Designing a nanobody against an Aeromicrobium repressor-like domain

The surface this nanobody covers is mostly helical, with aspartates and arginines set among nonpolar side chains. It belongs to a tetracycline repressor-like C-terminal domain-containing protein from Aeromicrobium. All structures and binding effects here are predicted by computer, not measured in a laboratory.

Target: MIDTAWDRLLDMIDHYADNPDRPVTVELEHTLAGLCVEAAREGSIDRELHMLATARWLSGLVAAHRVIRAMHPEVSPDDDLAVLRVIVTRWLHPARPGR

Starting nanobody: QVQLQESGGGLVQAGGSLRLSCAASERLYKFLILGWFRQGPGKEREFAAAILRLDGTTYYADSVKGRFTISRDNDKNTVYLQMNSLKPDDTAVYYCAASTYDDTDLIDEPEGYNYWGQGTQVTVSS

Here is the predicted structure of the unmutated complex.
């Protein structure tokens, strides 16, 4: 199966969150913004979101995740990555019919 | 690229048990919902069970509640369906399914899941 832009976005976020030596830069923000635009075209992201601002705050969540990991090394990394995915999903994913 | 592969199907007598396994090619934390669906002869694919990644909450179709148990082993990247007290009506192809969305309103609907295995046949004889 070819990965969707949504799945590529989530994998990019995980990669930077799980690899603290990778710098969180404006280049990452632009890459995330591009993936957000693509995911919105696929219907995976709320089209009413401002994509550049969303990308800035996604980069901030990556940085915050690293802070959380440093403060709580006893928590499984996979558990914290799952929480990060839930946060991103509940923020970005559009409302569904019938809710 | 995500791949899901079911195993453990086969022929079993009514009243028997089987354990299905679904191996994922990715670490399971990436799937916020993991589930099992089934498709009996001449029927539409129907929900059997699901488990949420975050808190482990489980959901079951009424037809399997009390007899089937979904579980996961994160270290092995595997989700399981323990099927007890099997009936001929449980005869179906069983599909592992996963969602990278948090679509709990669609927990029992196929459109809530964006990854699917190829299926494993379970046949329950009288």
């Amino acid at each position: 199966m070819i990965d969707t832009a949504w799945d590529r976005l989530l994998d990019m976020i995980d990669h930077y969150a799980d690899n603290p030596d990778r710098p969180v830069t404006v280049e990452l923000e632009h890459t995330l913004a591009g993936l957000c635009v693509e995911a919105a075209r696929e219907g995976s992201i709320d089209r009413e979101l401002h994509m550049l601002a969303t990308a800035r705050w996604l980069s901030g969540l990556v940085a915050a995740h690293r802070v959380i990991r440093a403060m709580h090394p006893e928590v499984s990394p996979d558990d914290d990555l799952a929480v990060l995915r839930v946060i991103v999903t509940r923020w970005l994913h559009p409302a569904r019919p019938g809710r | 690229q995500v791949q899901l592969q079911e195993s453990g199907g086969g022929l079993v007598q009514a009243g028997g048990s089987l354990r299905l396994s679904c191996a994922a090619s990715e670490r399971l934390y990436k799937f916020l919902i993991l589930g099992w669906f089934r498709q009996g002869p001449g029927k539409e694919r129907e929900f059997a069970a699901a488990i949420l990644r975050l808190d482990g909450t489980t959901y079951y179709a009424d037809s399997v509640k009390g007899r089937f148990t979904i579980s996961r082993d994160n270290d092995k990247n595997t989700v399981y369906l323990q099927m007890n007290s099997l009936k001929p009506d449980d005869t179906a192809v069983y599909y592992c399914a996963a969602s990278t969305y948090d679509d709990t309103d669609l927990i029992d609907e196929p459109e809530g899941y964006n990854y699917w295995g190829q299926g494993t046949q379970v046949t329950v004889s009288s």

Numbering runs sequentially along each chain, without an antibody scheme. Each step makes substitutions in the nanobody's binding loops (CDR1, CDR2 and CDR3) and is compared with the baseline, the best design so far.

1. What do R53Y and L54V do in CDR2? Arg53 forms a salt bridge with target Asp79 and rests on Ala82, while Leu54 lies against target Val83 and Val86. Predicted affinity rises, and both substitutions enter the baseline. Tyr53 hydrogen-bonds to Asp79, and both new side chains touch Ala82. A ring and a compact valine may fit well around this small residue.

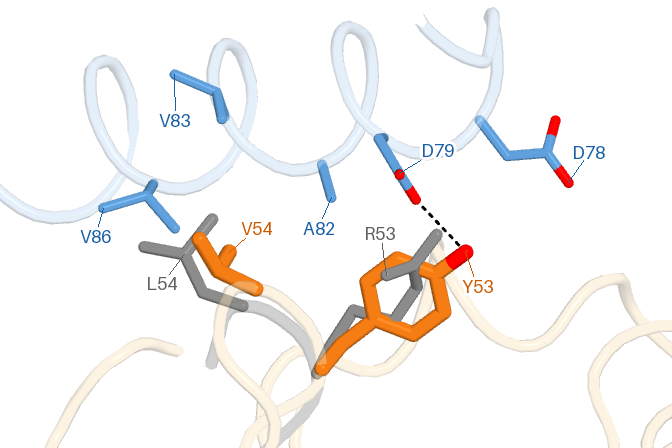
R53Y and L54V near target Asp79, Ala82, Val83 and Val86, with old side chains gray, new ones orange and target residues blue. Only one of the repeated predictions is pictured each time, with dashes for its possible hydrogen bonds; the text goes by what most predictions agree on, which may be fewer bonds.

2. How does CDR1 respond to Y29W and L32D? Tyr29 hydrogen-bonds to target Asp14 and nestles among Asp78, Leu81, Ala82 and Arg85; Leu32 covers target Arg85 and Val86. Predicted affinity falls sharply, and no reliable binding pose emerges. Tryptophan may crowd its site, or aspartate may be costly to bury against valine.

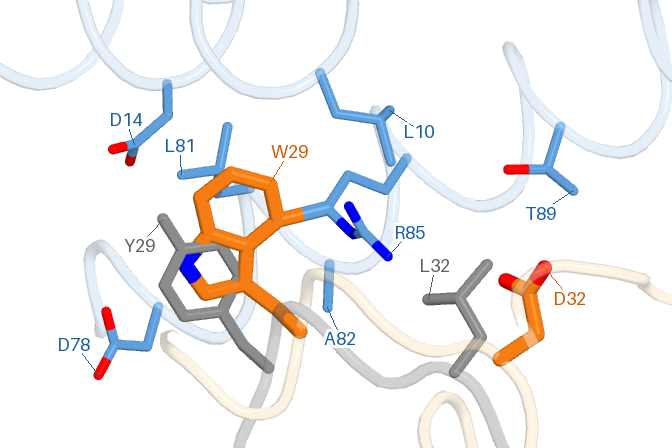
Y29W and L32D beside target Asp14, Asp78, Leu81, Ala82 and Arg85.

3. What comes of K30R in CDR1 with the reversal V54L? Lys30 pairs with target Asp11 and, despite their like charges, lies against target Arg85, with a backbone hydrogen bond between them. Val54 touches target Ala82. Predicted affinity falls. Leu54 regains the target's valines and Arg30 keeps the salt bridge, but the backbone bond goes, as does binder Thr100's bond to target Asp7. Arginine's broader tip may sit awkwardly here.

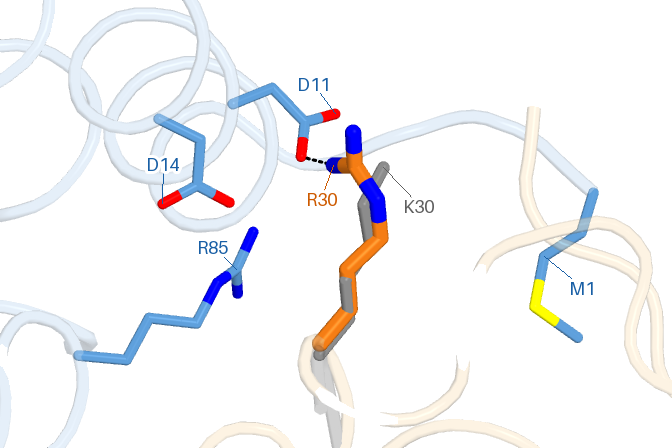
K30R with target Asp11, Asp14 and Arg85.

4. What if K30R comes with F31W instead? Lys30 spans target Asp11 and Arg85, while its neighbor Phe31 has no lasting target contact. Predicted affinity drops. Arg30 keeps lysine's contacts and Trp31 adds none. Binder Arg27 gains a salt bridge to target Asp18, but Tyr29 leaves target Ala82 and Tyr53 loses its bond to target Asp79. Extra bulk in CDR1 may nudge nearby side chains out of place.

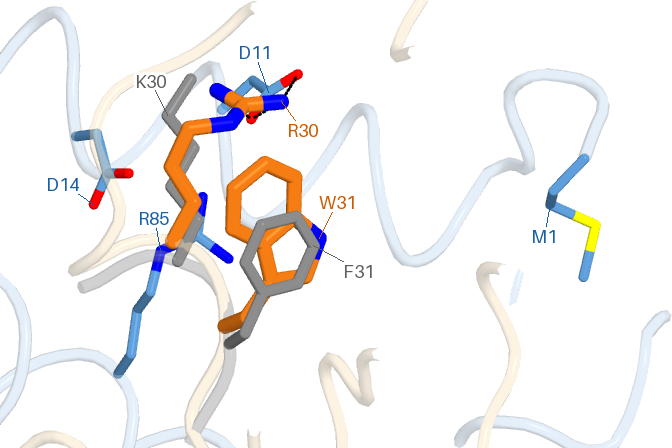
K30R and F31W near target Asp11 and Arg85.

5. How does CDR3 take D103Y, D105Y and Y115H? Asp103 hydrogen-bonds to target His93, Asp105 has no steady partner, and Tyr115 lies on target Met1 and Asp7, hydrogen-bonding to the latter. The result is a fall in predicted affinity. Tyr105 reaches target Arg96 and Arg99, but Tyr103 only brushes target Arg90, and His115 only brushes Asp7. The lost hydrogen bonds may outweigh the gains.

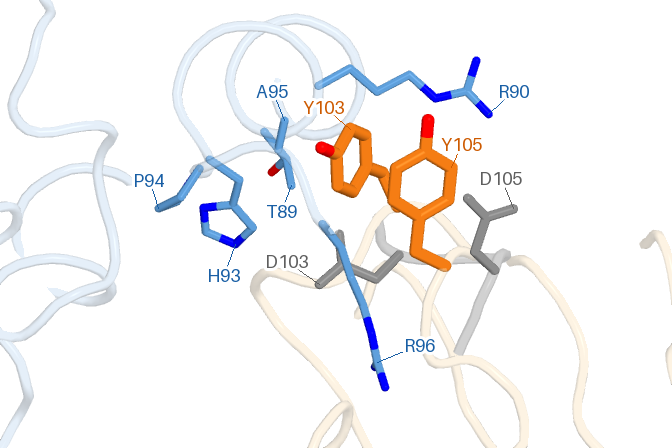
D103Y and D105Y near target Arg90, His93 and Arg96.

6. What follows from R27H in CDR1 and T100W in CDR3? Arg27 forms a salt bridge with target Asp78, and Thr100 hydrogen-bonds to target Asp7 and, through the backbone, to Trp6. Predicted affinity falls steeply, with no dependable pose. Histidine lacks arginine's reach and steady charge, and tryptophan may not fit where threonine sits.

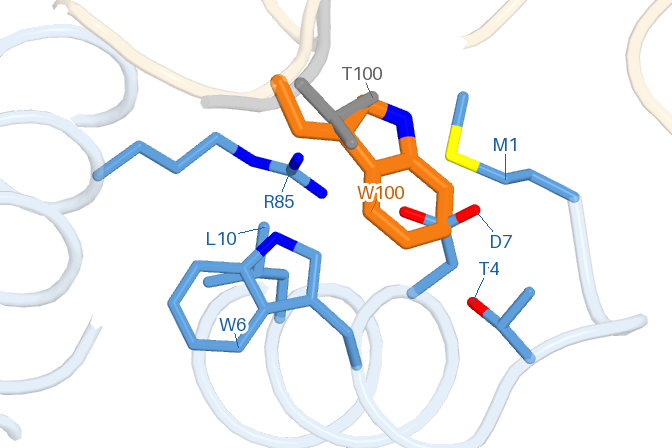
T100W overlaid on the baseline pose, near target Trp6, Asp7 and Leu10.

7. Where do E26D, K30L and L32F take CDR1? Glu26 has no regular partner, Lys30 engages target Asp11 and Arg85, and Leu32 rests on target Arg85 and Val86. A large fall in predicted affinity follows, and the pose is uncertain. Leucine cannot supply the charge that pairs with Asp11, and phenylalanine may crowd the helix.

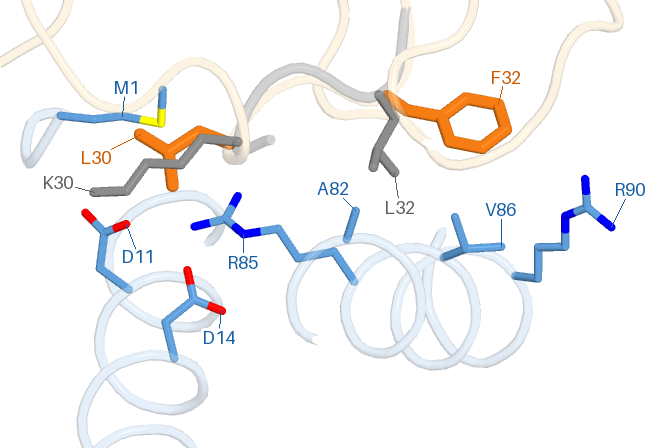
K30L and L32F overlaid on the baseline pose, near target Asp11, Arg85 and Val86.

8. What happens with T100S and D105L in CDR3? Thr100 bonds to target Trp6 and Asp7, while Asp105 makes no consistent contact. Predicted affinity falls. Ser100 merely grazes target Trp6, Asp7, Leu10 and Thr89, and Leu105 finds no partner. Serine retains a hydroxyl, so threonine's methyl group may help hold it in bonding position.

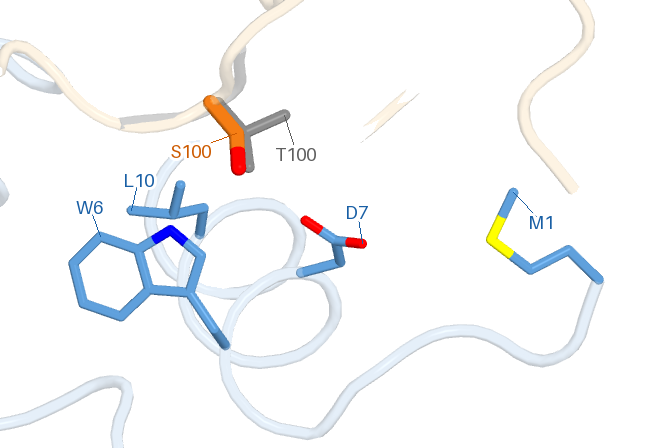
T100S with target Trp6, Asp7 and Leu10.

9. How do L32V, Y101G and D105N fare together? Leu32 covers target Arg85 and Val86; in CDR3, Tyr101 lies against target Trp6 and His93, and Asp105 is unpaired. Predicted affinity plunges, leaving no trustworthy pose. Valine shortens one packing side chain and glycine removes another, probably giving up too much nonpolar contact.

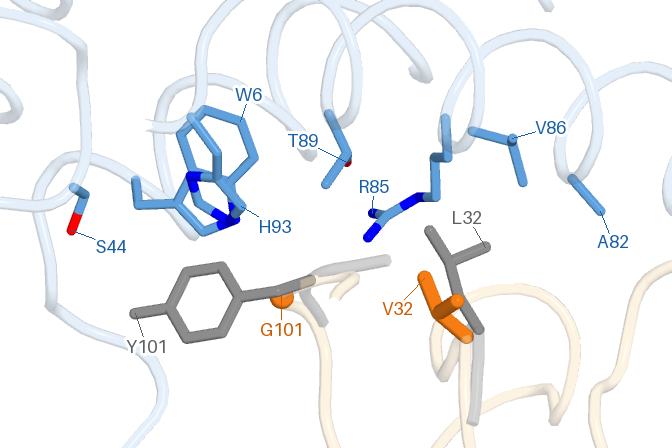
Y101G and L32V near target Trp6, Arg85, Val86 and His93.

10. What about Y29F, Y53H and N114R, one in each loop? Tyr29 bonds to target Asp14 and packs around Leu81, Tyr53 engages target Asp79 and Ala82, and Asn114 grazes target Asp7. Predicted affinity falls a long way, and the pose is unresolved. Histidine might not reach Asp79, but without contacts to inspect, the cause stays open.

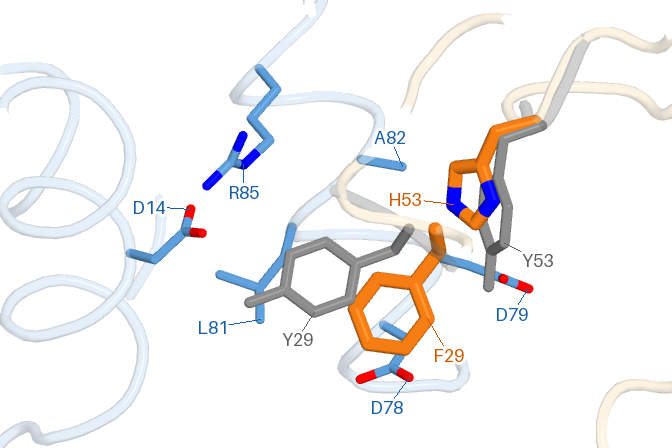
Y29F and Y53H overlaid on the baseline pose, near target Asp14, Asp79, Leu81 and Ala82.

11. What is the effect of L32P and D103N? Leu32 sits on target Arg85 and Val86, and Asp103 bonds to target His93. Predicted affinity declines. Pro32 makes no lasting contact, Asn103 only skims target Arg96, and binder Val54 leaves target Ala82. Proline probably lacks leucine's reach, while the neutral amide may suit this basic patch less than aspartate does.

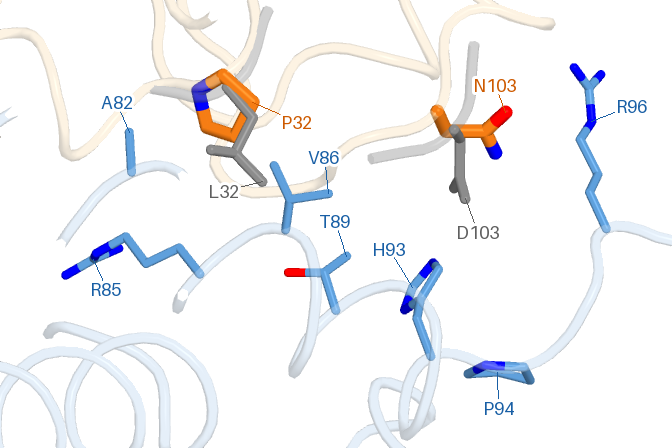
D103N and L32P near target Arg85, Val86, His93 and Arg96.

12. How do Y29K and D105S play out? Tyr29 lies between target Asp14 and Asp78, against Leu81, Ala82 and Arg85, while Asp105 has no fixed partner. Predicted affinity falls heavily, and no convincing pose appears. Despite the nearby aspartates, a flexible, charged lysine probably cannot replace the ring's flat packing surface.

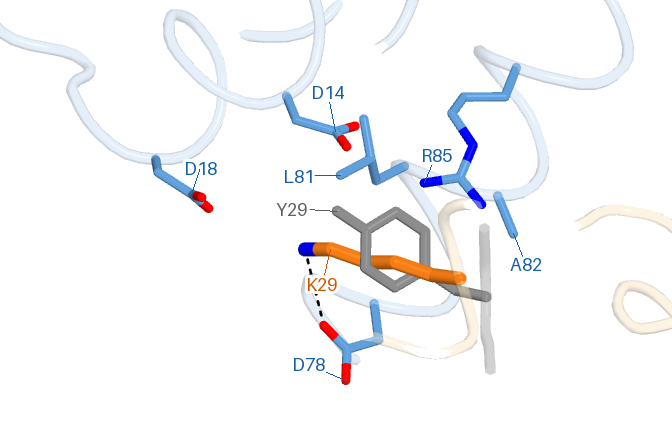
Y29K among target Asp14, Asp78, Leu81 and Arg85.

13. What do E26F, L32W and D102M bring? Glu26 has no steady contact, Leu32 covers target Arg85 and Val86, and Asp102 in CDR3 touches target Thr89 and pairs with Arg90. Predicted affinity falls. Phe26 finds no partner, Trp32 keeps only Val86, and Met102 lies along Val86, Thr89 and Arg90. The pose shifts, perhaps to accommodate tryptophan, and binder Lys30 and Thr100 lose their hydrogen bonds to target Arg85 and Asp7, respectively.

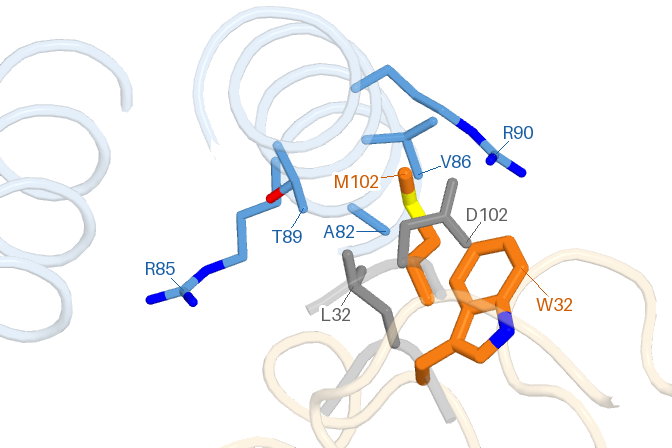
D102M and L32W near target Val86, Thr89 and Arg90.

14. What do Y101L, D105Q and L106G do to CDR3? Tyr101 rests on target Trp6 and His93, while Asp105 and Leu106 have no stable contacts in the baseline. Predicted affinity rises, and all three carry forward. Leu101 keeps tyrosine's partners, Gln105 brushes target Arg96, and Gly106 touches nothing steadily. Binder Leu32 and Thr100 gain packing on target Thr89 and Asp7, respectively, and Val54 moves from target Ala82 to Val83. Target Arg90 now pairs with binder Asp103 in place of Asp102. A slimmer, more flexible loop may settle better, though no single substitution can be credited.

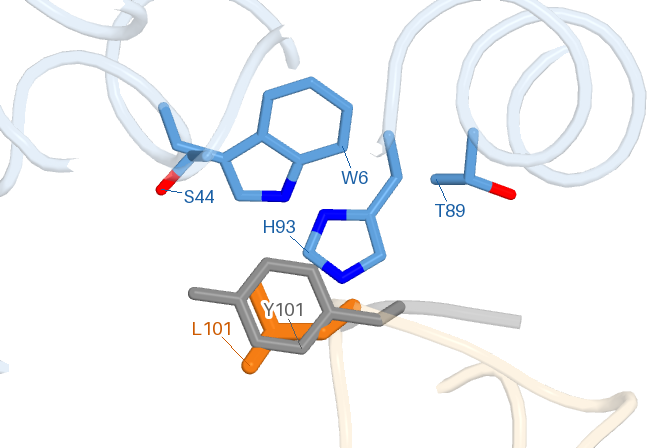
Y101L with target Trp6, Thr89 and His93.

15. Where do L32S, D102E and N114Y lead? Leu32 now spans target Arg85, Val86 and Thr89, while Asp102 and Asn114 only graze target His93 and Asp7, respectively. Predicted affinity falls sharply. Glu102 touches Val86 and takes over the salt bridge with target Arg90, and binder Asp103 turns to target Arg96. Ser32 and Tyr114 make no lasting contact, and Thr100 loses its backbone bond to target Trp6. Rearranged charge pairs apparently cannot make up for these losses.

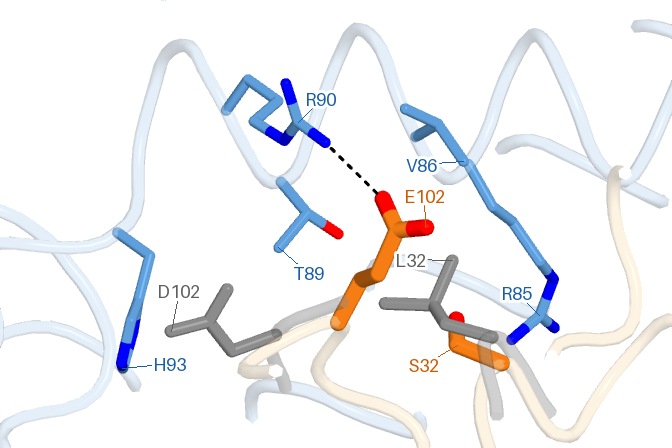
L32S and D102E near target Arg85, Val86, Thr89 and Arg90.

16. What results from Y29F and K30R with the reversal L101Y? Tyr29 bonds to target Asp14 and packs around Leu81, Lys30 engages target Asp11 and Arg85, and Leu101 meets target Trp6 and His93. The fall in predicted affinity is large. All three keep their partners, though Phe29 cannot hydrogen-bond to Asp14. Binder Val54, Thr100 and Thr104 lose some packing, while Arg27 gains target Asp18. These modest changes do not readily explain so large a fall.

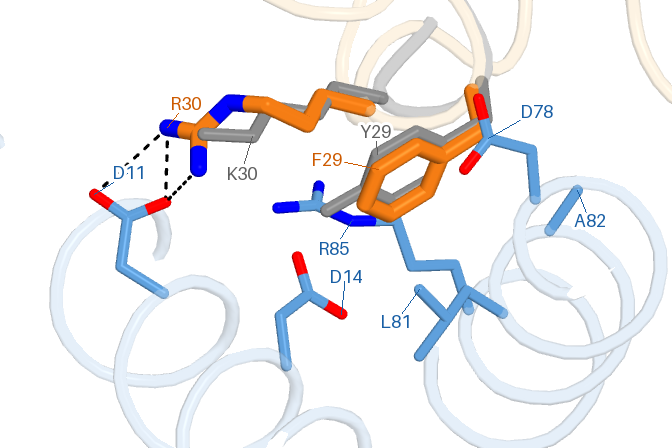
Y29F and K30R near target Asp11, Asp14, Leu81 and Arg85.

17. How does the nanobody respond to R27K, Y53D and L101P? Arg27 pairs with target Asp78, Tyr53 meets target Asp79 and Ala82, and Leu101 lies on target Trp6 and His93. Predicted affinity drops steeply, without a reliable pose. Asp53 would face a like charge at Asp79, proline may distort CDR3, and lysine has less reach than arginine; any could contribute.

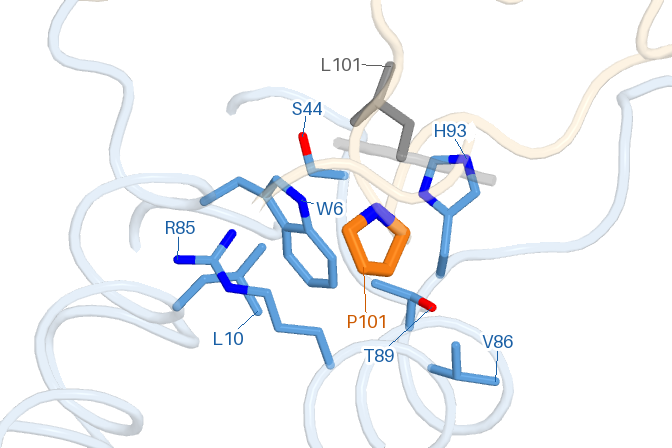
L101P overlaid on the baseline pose, near target Trp6, Thr89 and His93.

18. What happens when Y29F is paired with Y115K? Tyr29 bonds to target Asp14 and packs on Asp78, Leu81, Ala82 and Arg85, while Tyr115 touches target Met1 and bonds to Asp7. Predicted affinity rises, and this becomes the baseline. Phe29 gives up the hydrogen bond and Arg85 but keeps its other packing. Lys115 forms a salt bridge with Asp7, and binder Arg27 adds one with target Asp18, although Glu109 loses its own with target Arg96. Since Y29F also appears in steps 10 and 16, Lys115's charge pairing is a plausible, unproven source of the gain.

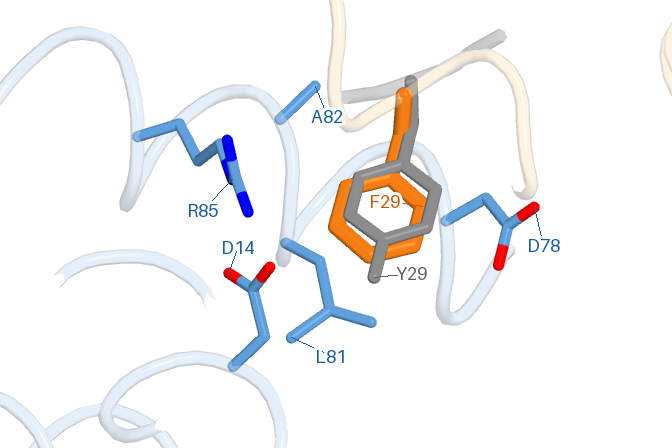
Y29F with target Asp14, Asp78, Leu81 and Ala82.

19. What comes of the reversal F29Y with I33T in CDR1? Phe29 lies against target Asp14, Asp78, Leu81 and Ala82, and Ile33 has no steady target contact. Predicted affinity falls. Tyr29 recovers the bond to Asp14 and the contact with target Arg85, while Thr33 stays unengaged. The contacts do not explain the fall; isoleucine may support the loop from within.

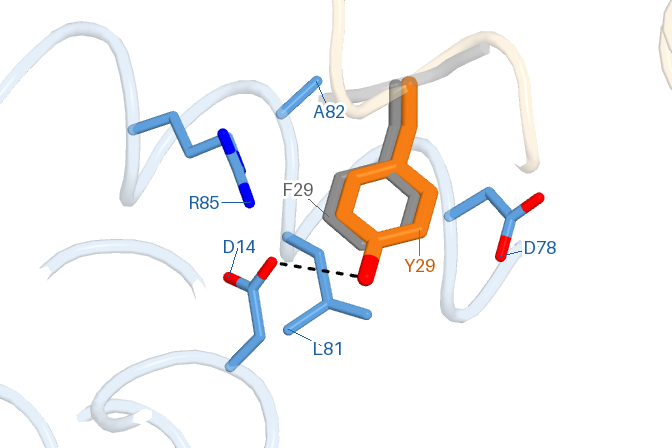
F29Y with target Asp14, Asp78, Leu81 and Arg85.

The best design overall comes from step 18 and carries Y29F, R53Y, L54V, Y101L, D105Q, L106G and Y115K. Its predicted affinity is far above the starting nanobody's, and its interface is modelled with confidence.

Final nanobody: QVQLQESGGGLVQAGGSLRLSCAASERLFKFLILGWFRQGPGKEREFAAAILYVDGTTYYADSVKGRFTISRDNDKNTVYLQMNSLKPDDTAVYYCAASTLDDTQGIDEPEGYNKWGQGTQVTVSS

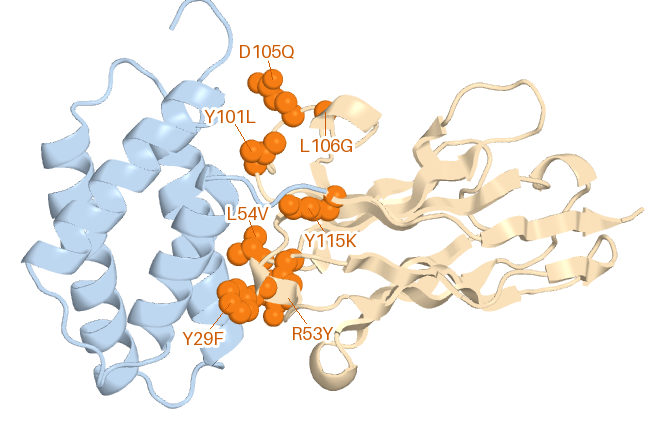
The final complex, with the target pale blue, the nanobody pale orange and side chains that differ from the start as orange spheres.

What does this target want from a binder? The predictions favor positive side chains facing its aspartates: Arg27 at target Asp18 and Asp78, Lys30 at Asp11, and Lys115 at Asp7. They also favor closely fitted packing, with a phenylalanine or tyrosine ring at binder position 29 against target Leu81 and Ala82, Leu32 across Arg85, Val86 and Thr89, Tyr53 on Ala82, and Leu101 against Trp6 and His93. Binder Thr100 supplies hydrogen bonds to target Trp6 and Asp7. At the basic end of the site, binder Asp103 and Thr104 meet target Arg90, and Gln105 hydrogen-bonds to target Arg96.

The predictions disfavor designs that replace Lys30, even with arginine, or that change Leu32 or Thr100. The same holds for tryptophan or lysine at 29, histidine or aspartate at 53, and glycine or proline at 101. Because substitutions always come in groups, these preferences are inferences from combinations.